Designing a nanobody against an allophanate hydrolase C-terminal domain protein

The target is a protein containing an allophanate hydrolase C-terminal domain. Its binding site is built largely from loops, with parts of neighboring strands and helices. The structures and effects described here are a model's predictions and have not been verified by measurement.

Target sequence: MSHDTVLMFVNGQAMSGGPLNDALASARFVGPVRTAPGYRFFSFGDVFPGLAPVRDGGWSVPGEVYEVTYAELRDKLLPREPAELELSVIELEDGRGALSMVCRSYPGSGGQAREITAPGGWREHLGEPAGSR

Starting nanobody sequence: QVQLVESGGGSAQPGGSLRLSCAVSGSKFIILWMGWFRQAPGKQRELVARISRSGSYINYADSVKGRFTISRDNGWNTVYLQSNSLKPEDSAVYYCNVFEFGATGYDLTDYWGQGTQVTVSS

This is the structural model for those sequences.
């Protein structure tokens, strides 16, 4: 039987070409997209990033949207997510809502997280070419 | 298979300099962390320096701060350790260590070089 799907926004290691993209191998790629301009973006040890919703000083963080089943979310995506992040609902630039992993708490300036300011997001921050081939 | 090729070791006088290099090939995924450990006879292996992919995260052992500088070239998958103001206490085998994404989640797989000897005259 077919199952309901939801939009999942990914902007780190699960993006196309990334090392965790295999978790989305069965999911429909919807396309590249940006968040609404209400987010800041943080690196955790250069291992994974996280979005942080903000009232002011946010920007539109680039990523990708996939259409995932709840089973894919439960079994393939969420078990791999780090404790620093939690599943939440975000707004995309085009007005759609999507599920995404966000920072569980806003990162402090003296902590492990470092803000990502690169306009190309995670790929640019790690020094990878846009449109990894 | 992942291979690490270390170079730049050897002998130095106190106050001298050496530059260690470690080139990584055969990785399946990007190398997230690169660094150097060292081990002198009869002692535990200790971190010397490490650097993250973006360069935003750098750690040094207290004993080398201000004297050693770590850097990396992501285009060539190579990490460098510029080791200045060398002391006899710096004599050790220096090991390159790198971290790549593993097969599951955010587990990282590390790889070690064979080691290169640094000897500073007493």
């Amino acid at each position: 039987m077919s199952h309901d799907t939801v939009l999942m926004f990914v902007n780190g290691q699960a993006m196309s070409g990334g090392p965790l993209n295999d978790a989305l191998a069965s999911a429909r790629f919807v396309g590249p997209v940006r968040t609404a301009p209400g987010y800041r973006f943080f690196s955790f040890g250069d291992v994974f990033p996280g979005l942080a919703p903000v009232r002011d000083g946010g920007w539109s963080v680039p990523g990708e949207v996939y259409e995932v089943t709840y089973a894919e979310l439960r079994d393939k995506l969420l078990p791999r997510e780090p404790a620093e992040l939690e599943l939440s609902v975000i707004e995309l630039e085009d007005g759609r809502g999507a599920l995404s992993m966000v920072c569980r708490s806003y990162p402090g300036s003296g902590g492990q997280a470092r803000e990502i300011t690169a306009p190309g997001g995670w790929r640019e921050h790690l020094g990878e070419p846009a449109g990894s081939r | 298979q992942v291979q690490l090729v270390e170079s730049g070791g050897g002998s130095a006088q106190p106050g001298g300099s050496l530059r260690l290099s470690c080139a990584v090939s055969g990785s399946k995924f990007i190398i997230l962390w690169m660094g150097w450990f060292r081990q002198a006879p009869g002692k535990q292996r200790e971190l010397v320096a490490r650097i993250s992919r973006s360069g935003s995260y750098i750690n040094y052992a207290d004993s080398v701060k201000g004297r050693f500088t770590i850097s990396r070239d992501n285009g060539w998958n190579t990490v460098y350790l510029q080791s200045n103001s060398l002391k006899p206490e710096d004599s050790a085998v220096y090991y390159c260590n790198v971290f790549e994404f593993g097969a599951t989640g955010y587990d990282l797989t590390d790889y070690w070089g064979q080691g290169t000897q640094v000897t500073v005259s007493s």

Residues are numbered sequentially along each chain, not by an antibody scheme. The binder's CDR2 loop lies against the target's Gly45 and Asp46, CDR1 touches Pro19, Gly45 and Val47, and CDR3 reaches toward Leu20, Phe48 and Arg80. Each design is made from, and compared with, the best so far, called the incumbent.

The first design combines G105A and L108A in CDR3. The binder's Gly105 grazes target Leu20 and Arg80, and its Leu108 packs against target Val47. Bearing these replacements, the binder is predicted to bind far less strongly. Ala105 reaches target Phe48, but Ala108 makes no lasting contact, and the binder's Tyr106 loses target Leu20, Val47 and Phe48. The lost hydrophobic packing probably outweighs the few contacts gained, though either replacement could be responsible.

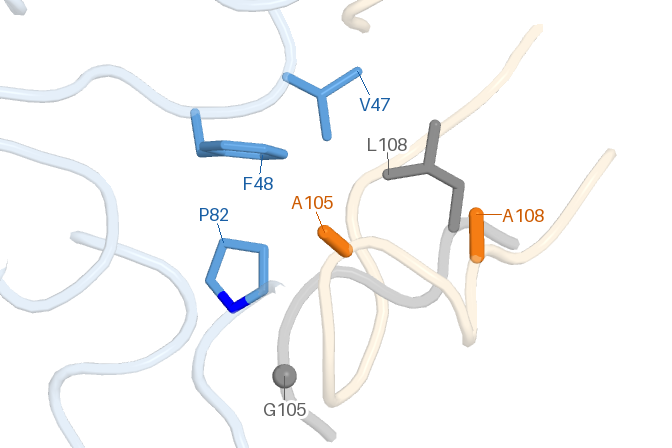
G105A and L108A near target Val47, Phe48 and Pro82, with the old binder overlaid on the new pose and old side chains gray, new ones orange and target residues blue. The close-ups each come from a single predicted structure, whose polar contacts are dashed; a bond that most other predictions lack is treated as absent in the text.

In CDR2, S52E replaces a serine that hydrogen-bonds to target Asp46 and rests against it. The binder is now expected to bind much less readily, and the model cannot place it reliably. A longer, negatively charged side chain probably crowds and repels the aspartate.

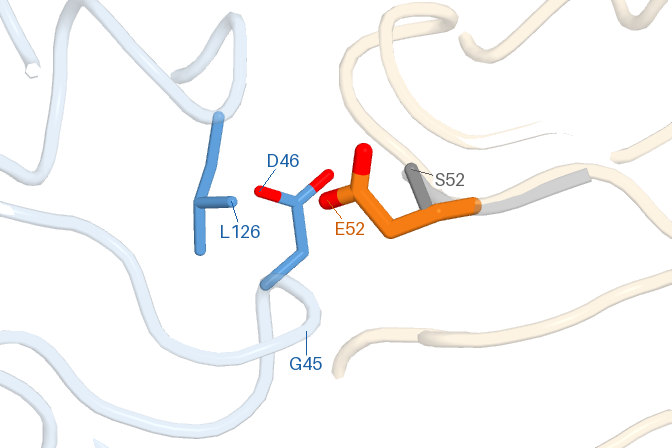
S52E overlaid on the earlier pose, beside target Gly45, Asp46 and Leu126.

Consider F29M with S52Y. The binder's Phe29 lies against target Pro19, while its Ser52 bonds to target Asp46. Predicted affinity is greatly lowered, and no dependable complex emerges. Tyrosine, like glutamate, may be too large for the serine's place, although the methionine could contribute.

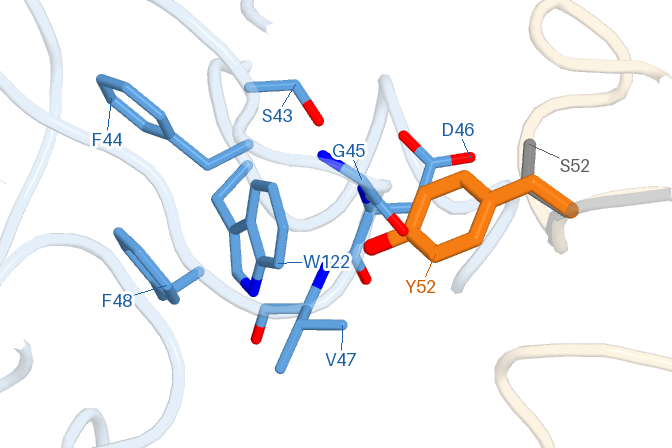
S52Y overlaid on the earlier pose, with target Ser43 through Phe48 and Trp122.

S54A removes a hydroxyl from CDR2. The binder's Ser54 hydrogen-bonds to target Asp46 through both side chain and backbone, and leans on target His125. The computed binding result is a large loss, with no trustworthy pose. Since alanine adds no bulk, the missing hydrogen bond from the hydroxyl is the likely cause.

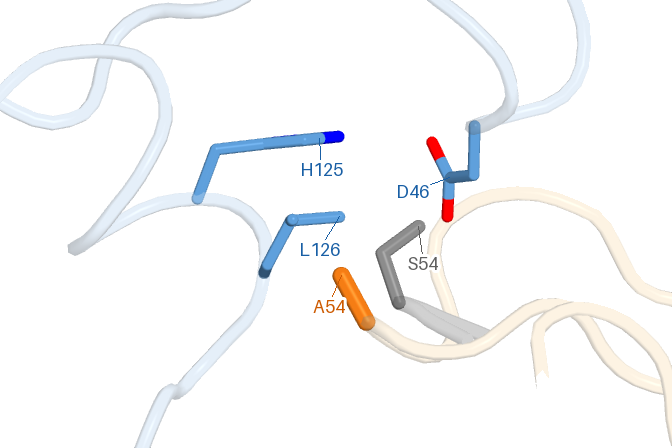
S54A beside target Asp46, His125 and Leu126.

The next design carries W33S, R53W and Y106F. The binder's Trp33 bonds to the backbone of target Gly45; its Arg53 makes a backbone bond to target Asp46 and touches Leu126; and its Tyr106 nestles among target Gln13, Leu20, Val47, Phe48, Arg80 and Pro82. So altered, the binder is predicted to bind far more weakly, and its placement is uncertain. Serine probably cannot reach as the tryptophan does, but the three effects cannot be separated.

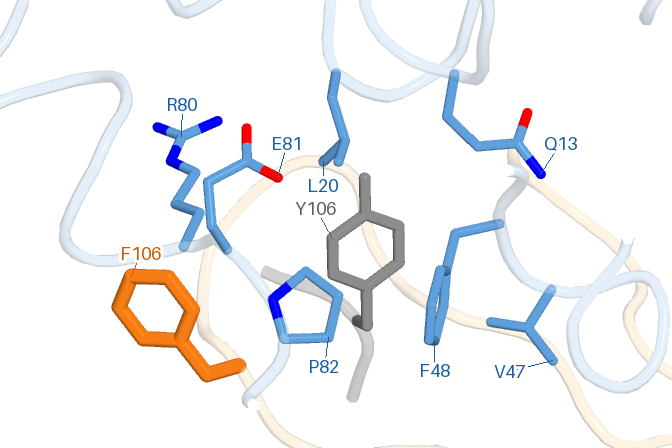
Y106F overlaid on the earlier pose, among target Leu20, Phe48, Arg80 and Pro82.

G105D and Y106W alter the glycine that brushes target Leu20 and Arg80 and the tyrosine seated beside Phe48 and Pro82. The modelled binder now binds less readily. Its Trp106 keeps the tyrosine's partners, adds target Glu81 and bonds to the Arg80 backbone, while its Asp105 only skims Arg80. These contacts do not explain the decline.

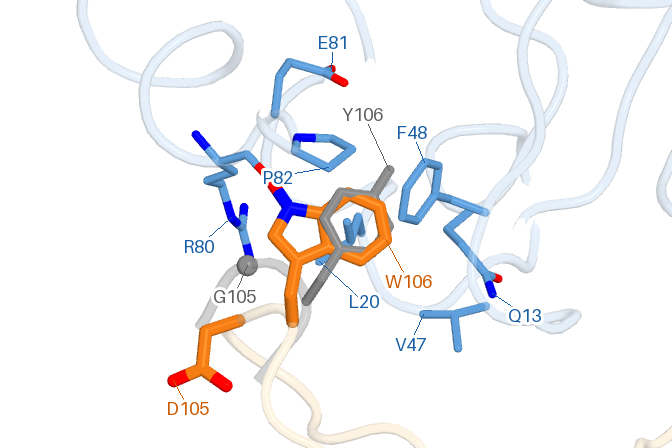
Y106W and G105D near target Phe48, Arg80, Glu81 and Pro82.

Take F101L, where the CDR3 phenylalanine packs against target Gln13, Pro19 and Leu20. Relative to the incumbent, predicted affinity is raised. Leucine keeps the same partners, so an aromatic ring seems unnecessary, and a smaller hydrophobic group may fit more comfortably. This design becomes the incumbent.

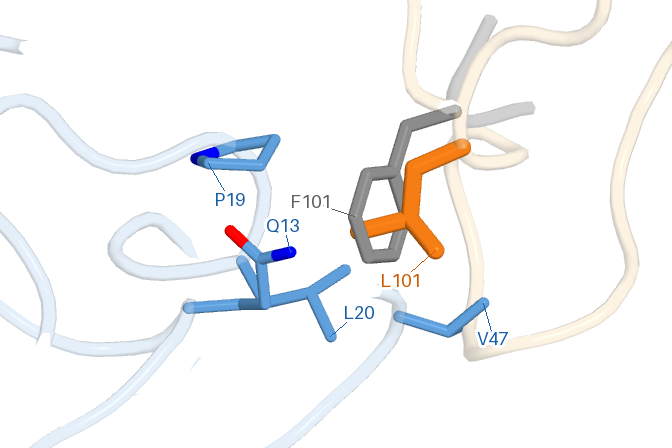
F101L beside target Gln13, Pro19, Leu20 and Val47.

F99Q and G105S change a CDR3 phenylalanine with no persistent target contact and the glycine near target Leu20 and Arg80. The predicted effect on binding is a gain. The binder's Gln99 also stays clear of the target, and its Ser105 just brushes Leu20. Its Leu101 and Tyr106 even lose target Leu20 and Arg80, respectively, so the contacts offer no explanation. Both replacements are carried forward.

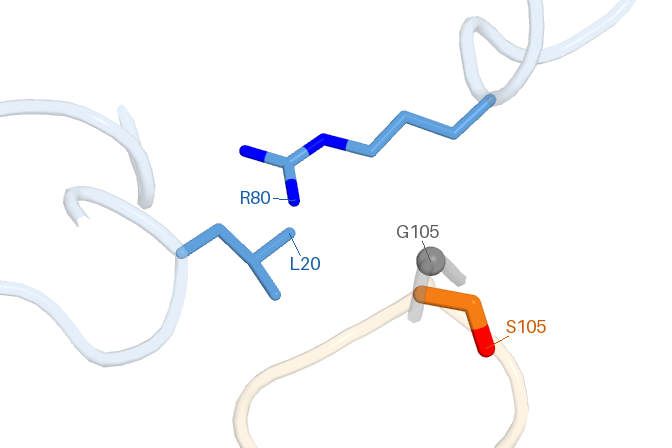
G105S near target Leu20 and Arg80.

A103G trims a CDR3 alanine in faint contact with target Pro19, Leu20, Asp22 and Arg80. Bearing this replacement, the binder is predicted to bind about as strongly. Glycine keeps those light contacts, and the binder's Ile30 gains target Glu128. The methyl group apparently contributes little, and the incumbent stays.

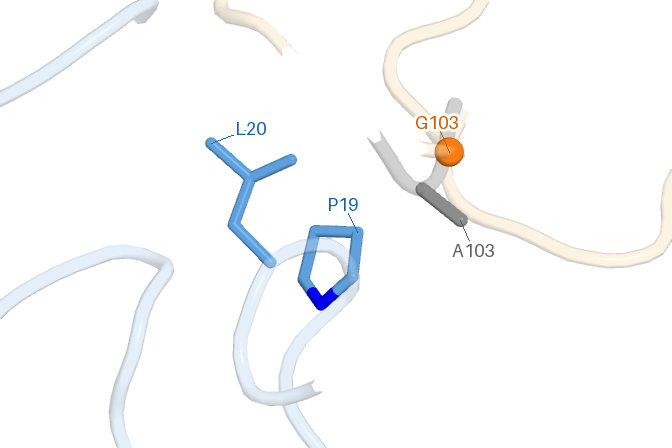
A103G near target Pro19 and Leu20.

Now A103G is joined by S56D and T104G. Besides the alanine's light contacts, the binder's Ser56 skims target Arg114 and His125, and its Thr104 skims target Leu20 and Arg80. The binder is expected to bind more readily, and this design becomes the incumbent. The backbone of its Gly104 hydrogen-bonds to target Arg80, and its Phe29, Ile30 and framework Asn77 gain target Gly18, Leu126 and Ala130, respectively. Against this, its Asp56 sits near the like charge of target Asp46, and its Ser54 loses a bond to target His125. A more flexible CDR3 may settle better, but no single replacement can be credited.

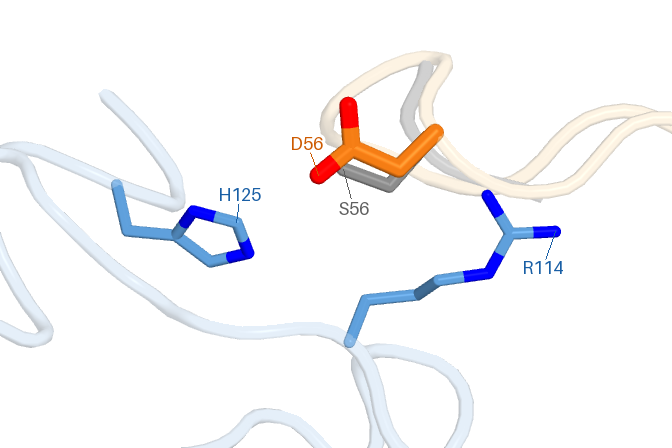
S56D near target Arg114 and His125.

Consider S54R, G103D and G104V together. They replace the serine bonded to target Asp46, the glycine grazing Pro19 and the glycine bonded to Arg80. Computed affinity falls sharply, leaving no reliable pose. Although arginine complements the aspartate's charge, it probably cannot reproduce the short hydroxyl bond, which alanine also lacks. The CDR3 replacements may add strain.

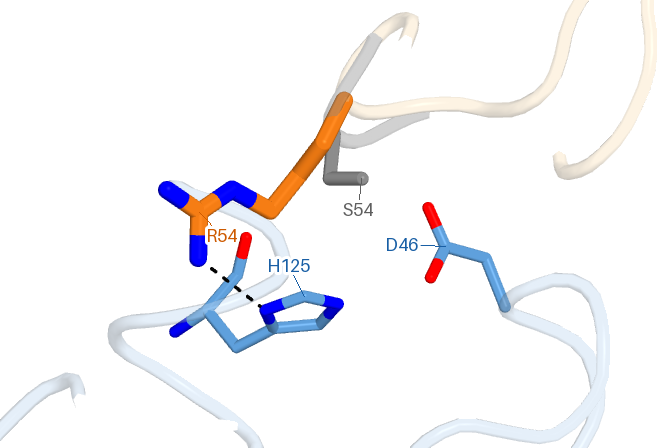
S54R beside target Asp46 and His125.

G104A adds a methyl group to the residue whose backbone bonds to target Arg80. The prediction for binding is essentially no change. Alanine keeps the bond, which suggests room for a small side chain. The incumbent retains glycine.

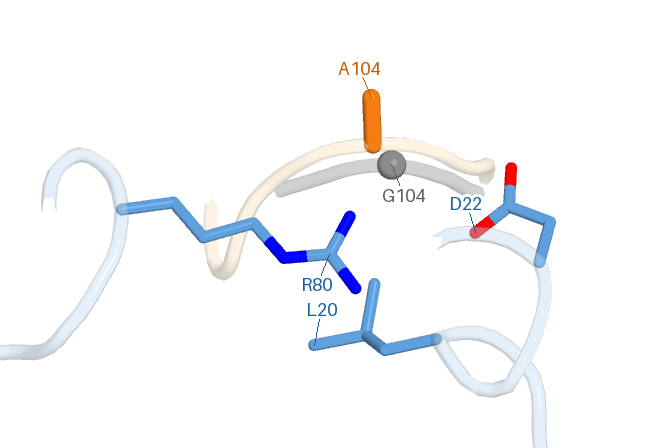
G104A near target Leu20, Asp22 and Arg80.

L32W comes paired with R53G. The binder's Leu32 touches target Val47, and its Arg53 bonds to target Asp46 and, in the incumbent, to the backbones of Leu126 and Glu128. With this pair, the binder is predicted to bind far less strongly and cannot be placed with confidence. Tryptophan may crowd the valine, and glycine has no side chain to supply the arginine's outer bonds.

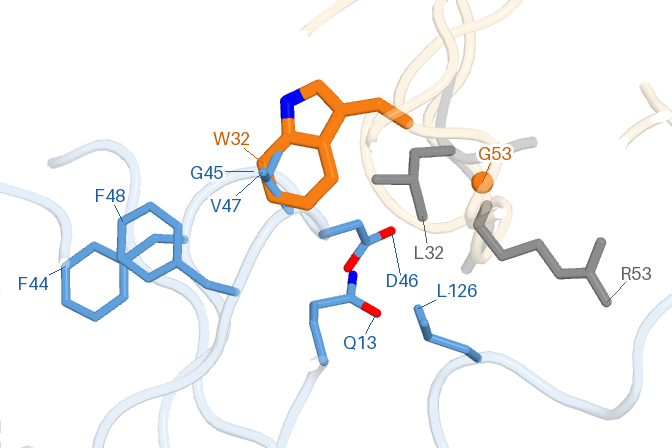
L32W and R53G overlaid on the earlier pose, near target Asp46, Val47 and Leu126.

Y106F is next made alone, at the tyrosine now surrounded by target Gln13, Leu20, Phe48, Arg80 and Pro82. The binder is expected to bind less readily. Phenylalanine keeps these neighbors and adds Val47, but the binder's Phe29 and Leu101 lose target Gly18 and Leu20, respectively. The hydroxyl has no evident hydrogen bond, so its value is unclear; tyrosine may simply seat the loop better than either alternative ring.

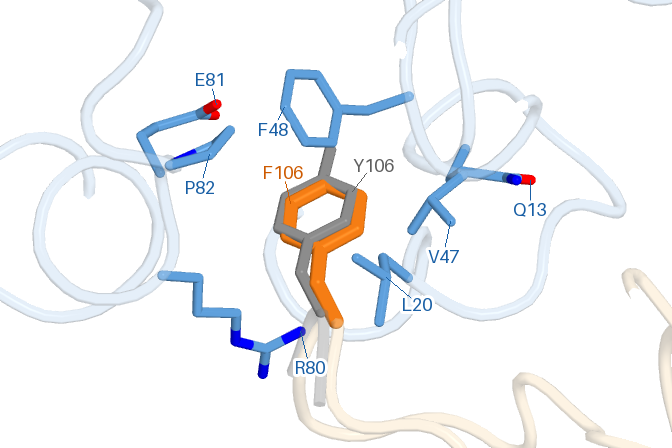
Y106F among target Leu20, Val47, Phe48, Arg80 and Pro82.

Take F29L with S105G. The binder's Phe29 rests on target Gly18 and Pro19, and its Ser105 lightly meets target Leu20 and Arg80. Predicted affinity is neither appreciably raised nor lowered. Leucine only grazes Pro19, while glycine keeps the serine's faint contacts. Unless the effects cancel, neither the ring nor the hydroxyl matters much. The incumbent stays.

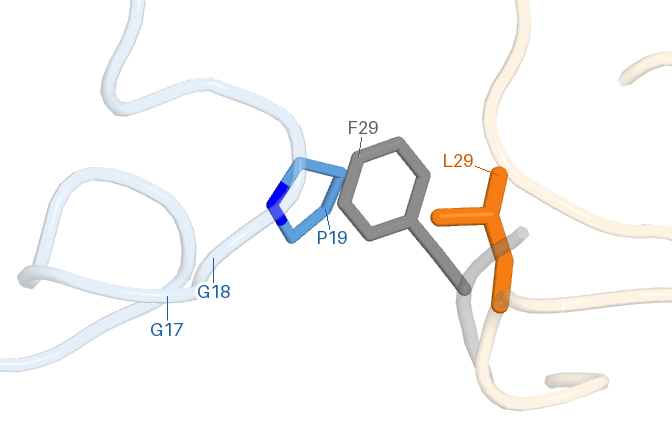
F29L beside target Gly17, Gly18 and Pro19.

L32V, S54F and L108E replace both leucines that touch target Val47 and the serine bonded to Asp46. The computed outcome is a large loss of binding, with no credible pose. Phenylalanine lacks the hydroxyl, whose removal alone is costly. Valine also has less reach than leucine, and glutamate is a poor partner for a nonpolar surface, so all three may contribute.

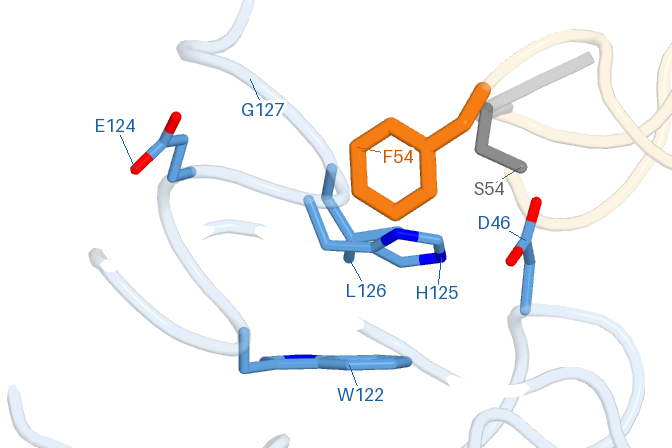
S54F overlaid on the earlier pose, near target Asp46, Trp122 and His125.

Another design combines L32K, R53A and Y57R. The binder's Leu32 meets target Val47, and its Arg53 bonds to target Asp46, Leu126 and Glu128. Its Tyr57 bonds to the backbones of target Ser43, Gly45, Gln112 and Arg114, and also packs against Asp46. Bearing these replacements, the binder is predicted to bind much more weakly, and its position is unresolved. Probable costs include a charge beside the valine, the loss of the tyrosine's bonds and repulsion from target Arg114, though none is isolated.

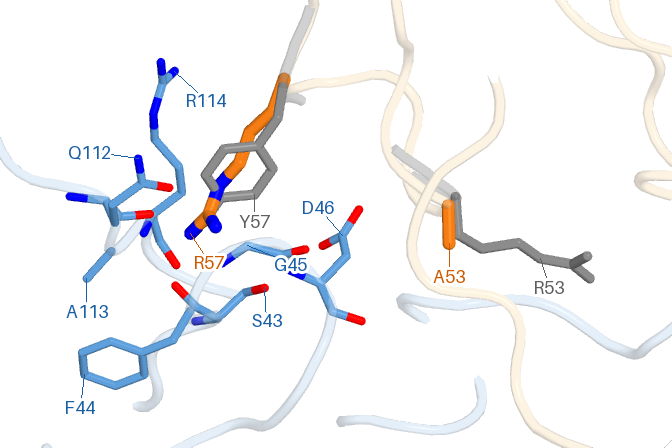
Y57R and R53A overlaid on the earlier pose, near target Gly45, Asp46, Gln112 and Arg114.

The best design overall carries S56D, F99Q, F101L, A103G, T104G and G105S. It is predicted to bind far better than the starting nanobody, through a confidently modelled interface.

Final sequence: QVQLVESGGGSAQPGGSLRLSCAVSGSKFIILWMGWFRQAPGKQRELVARISRSGDYINYADSVKGRFTISRDNGWNTVYLQSNSLKPEDSAVYYCNVQELGGGSYDLTDYWGQGTQVTVSS

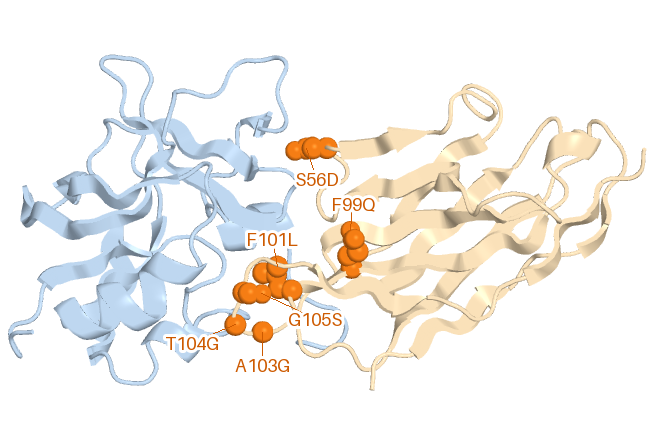
The final complex, with the target pale blue, the binder pale orange and the side chains that differ from the start as orange spheres.

The predictions favor a binder that holds target Asp46 with short hydroxyl side chains, Ser52 and Ser54. The binder's Trp33, Arg53 and Tyr57 add bonds to the target backbone, while its Leu32 and Leu108 cover target Val47. These five appear worth keeping, though they are only ever replaced in combination. In CDR3, the predictions favor leucine at 101 against target Pro19 and Leu20, tyrosine at 106 beside target Phe48 and Pro82, and small residues at 103 to 105, with glycine or alanine at 104 offering its backbone to target Arg80. They argue against bulk or charge at binder positions 52 and 54, against losing the Ser54 hydroxyl and, more tentatively, against shortened or charged side chains facing target Val47.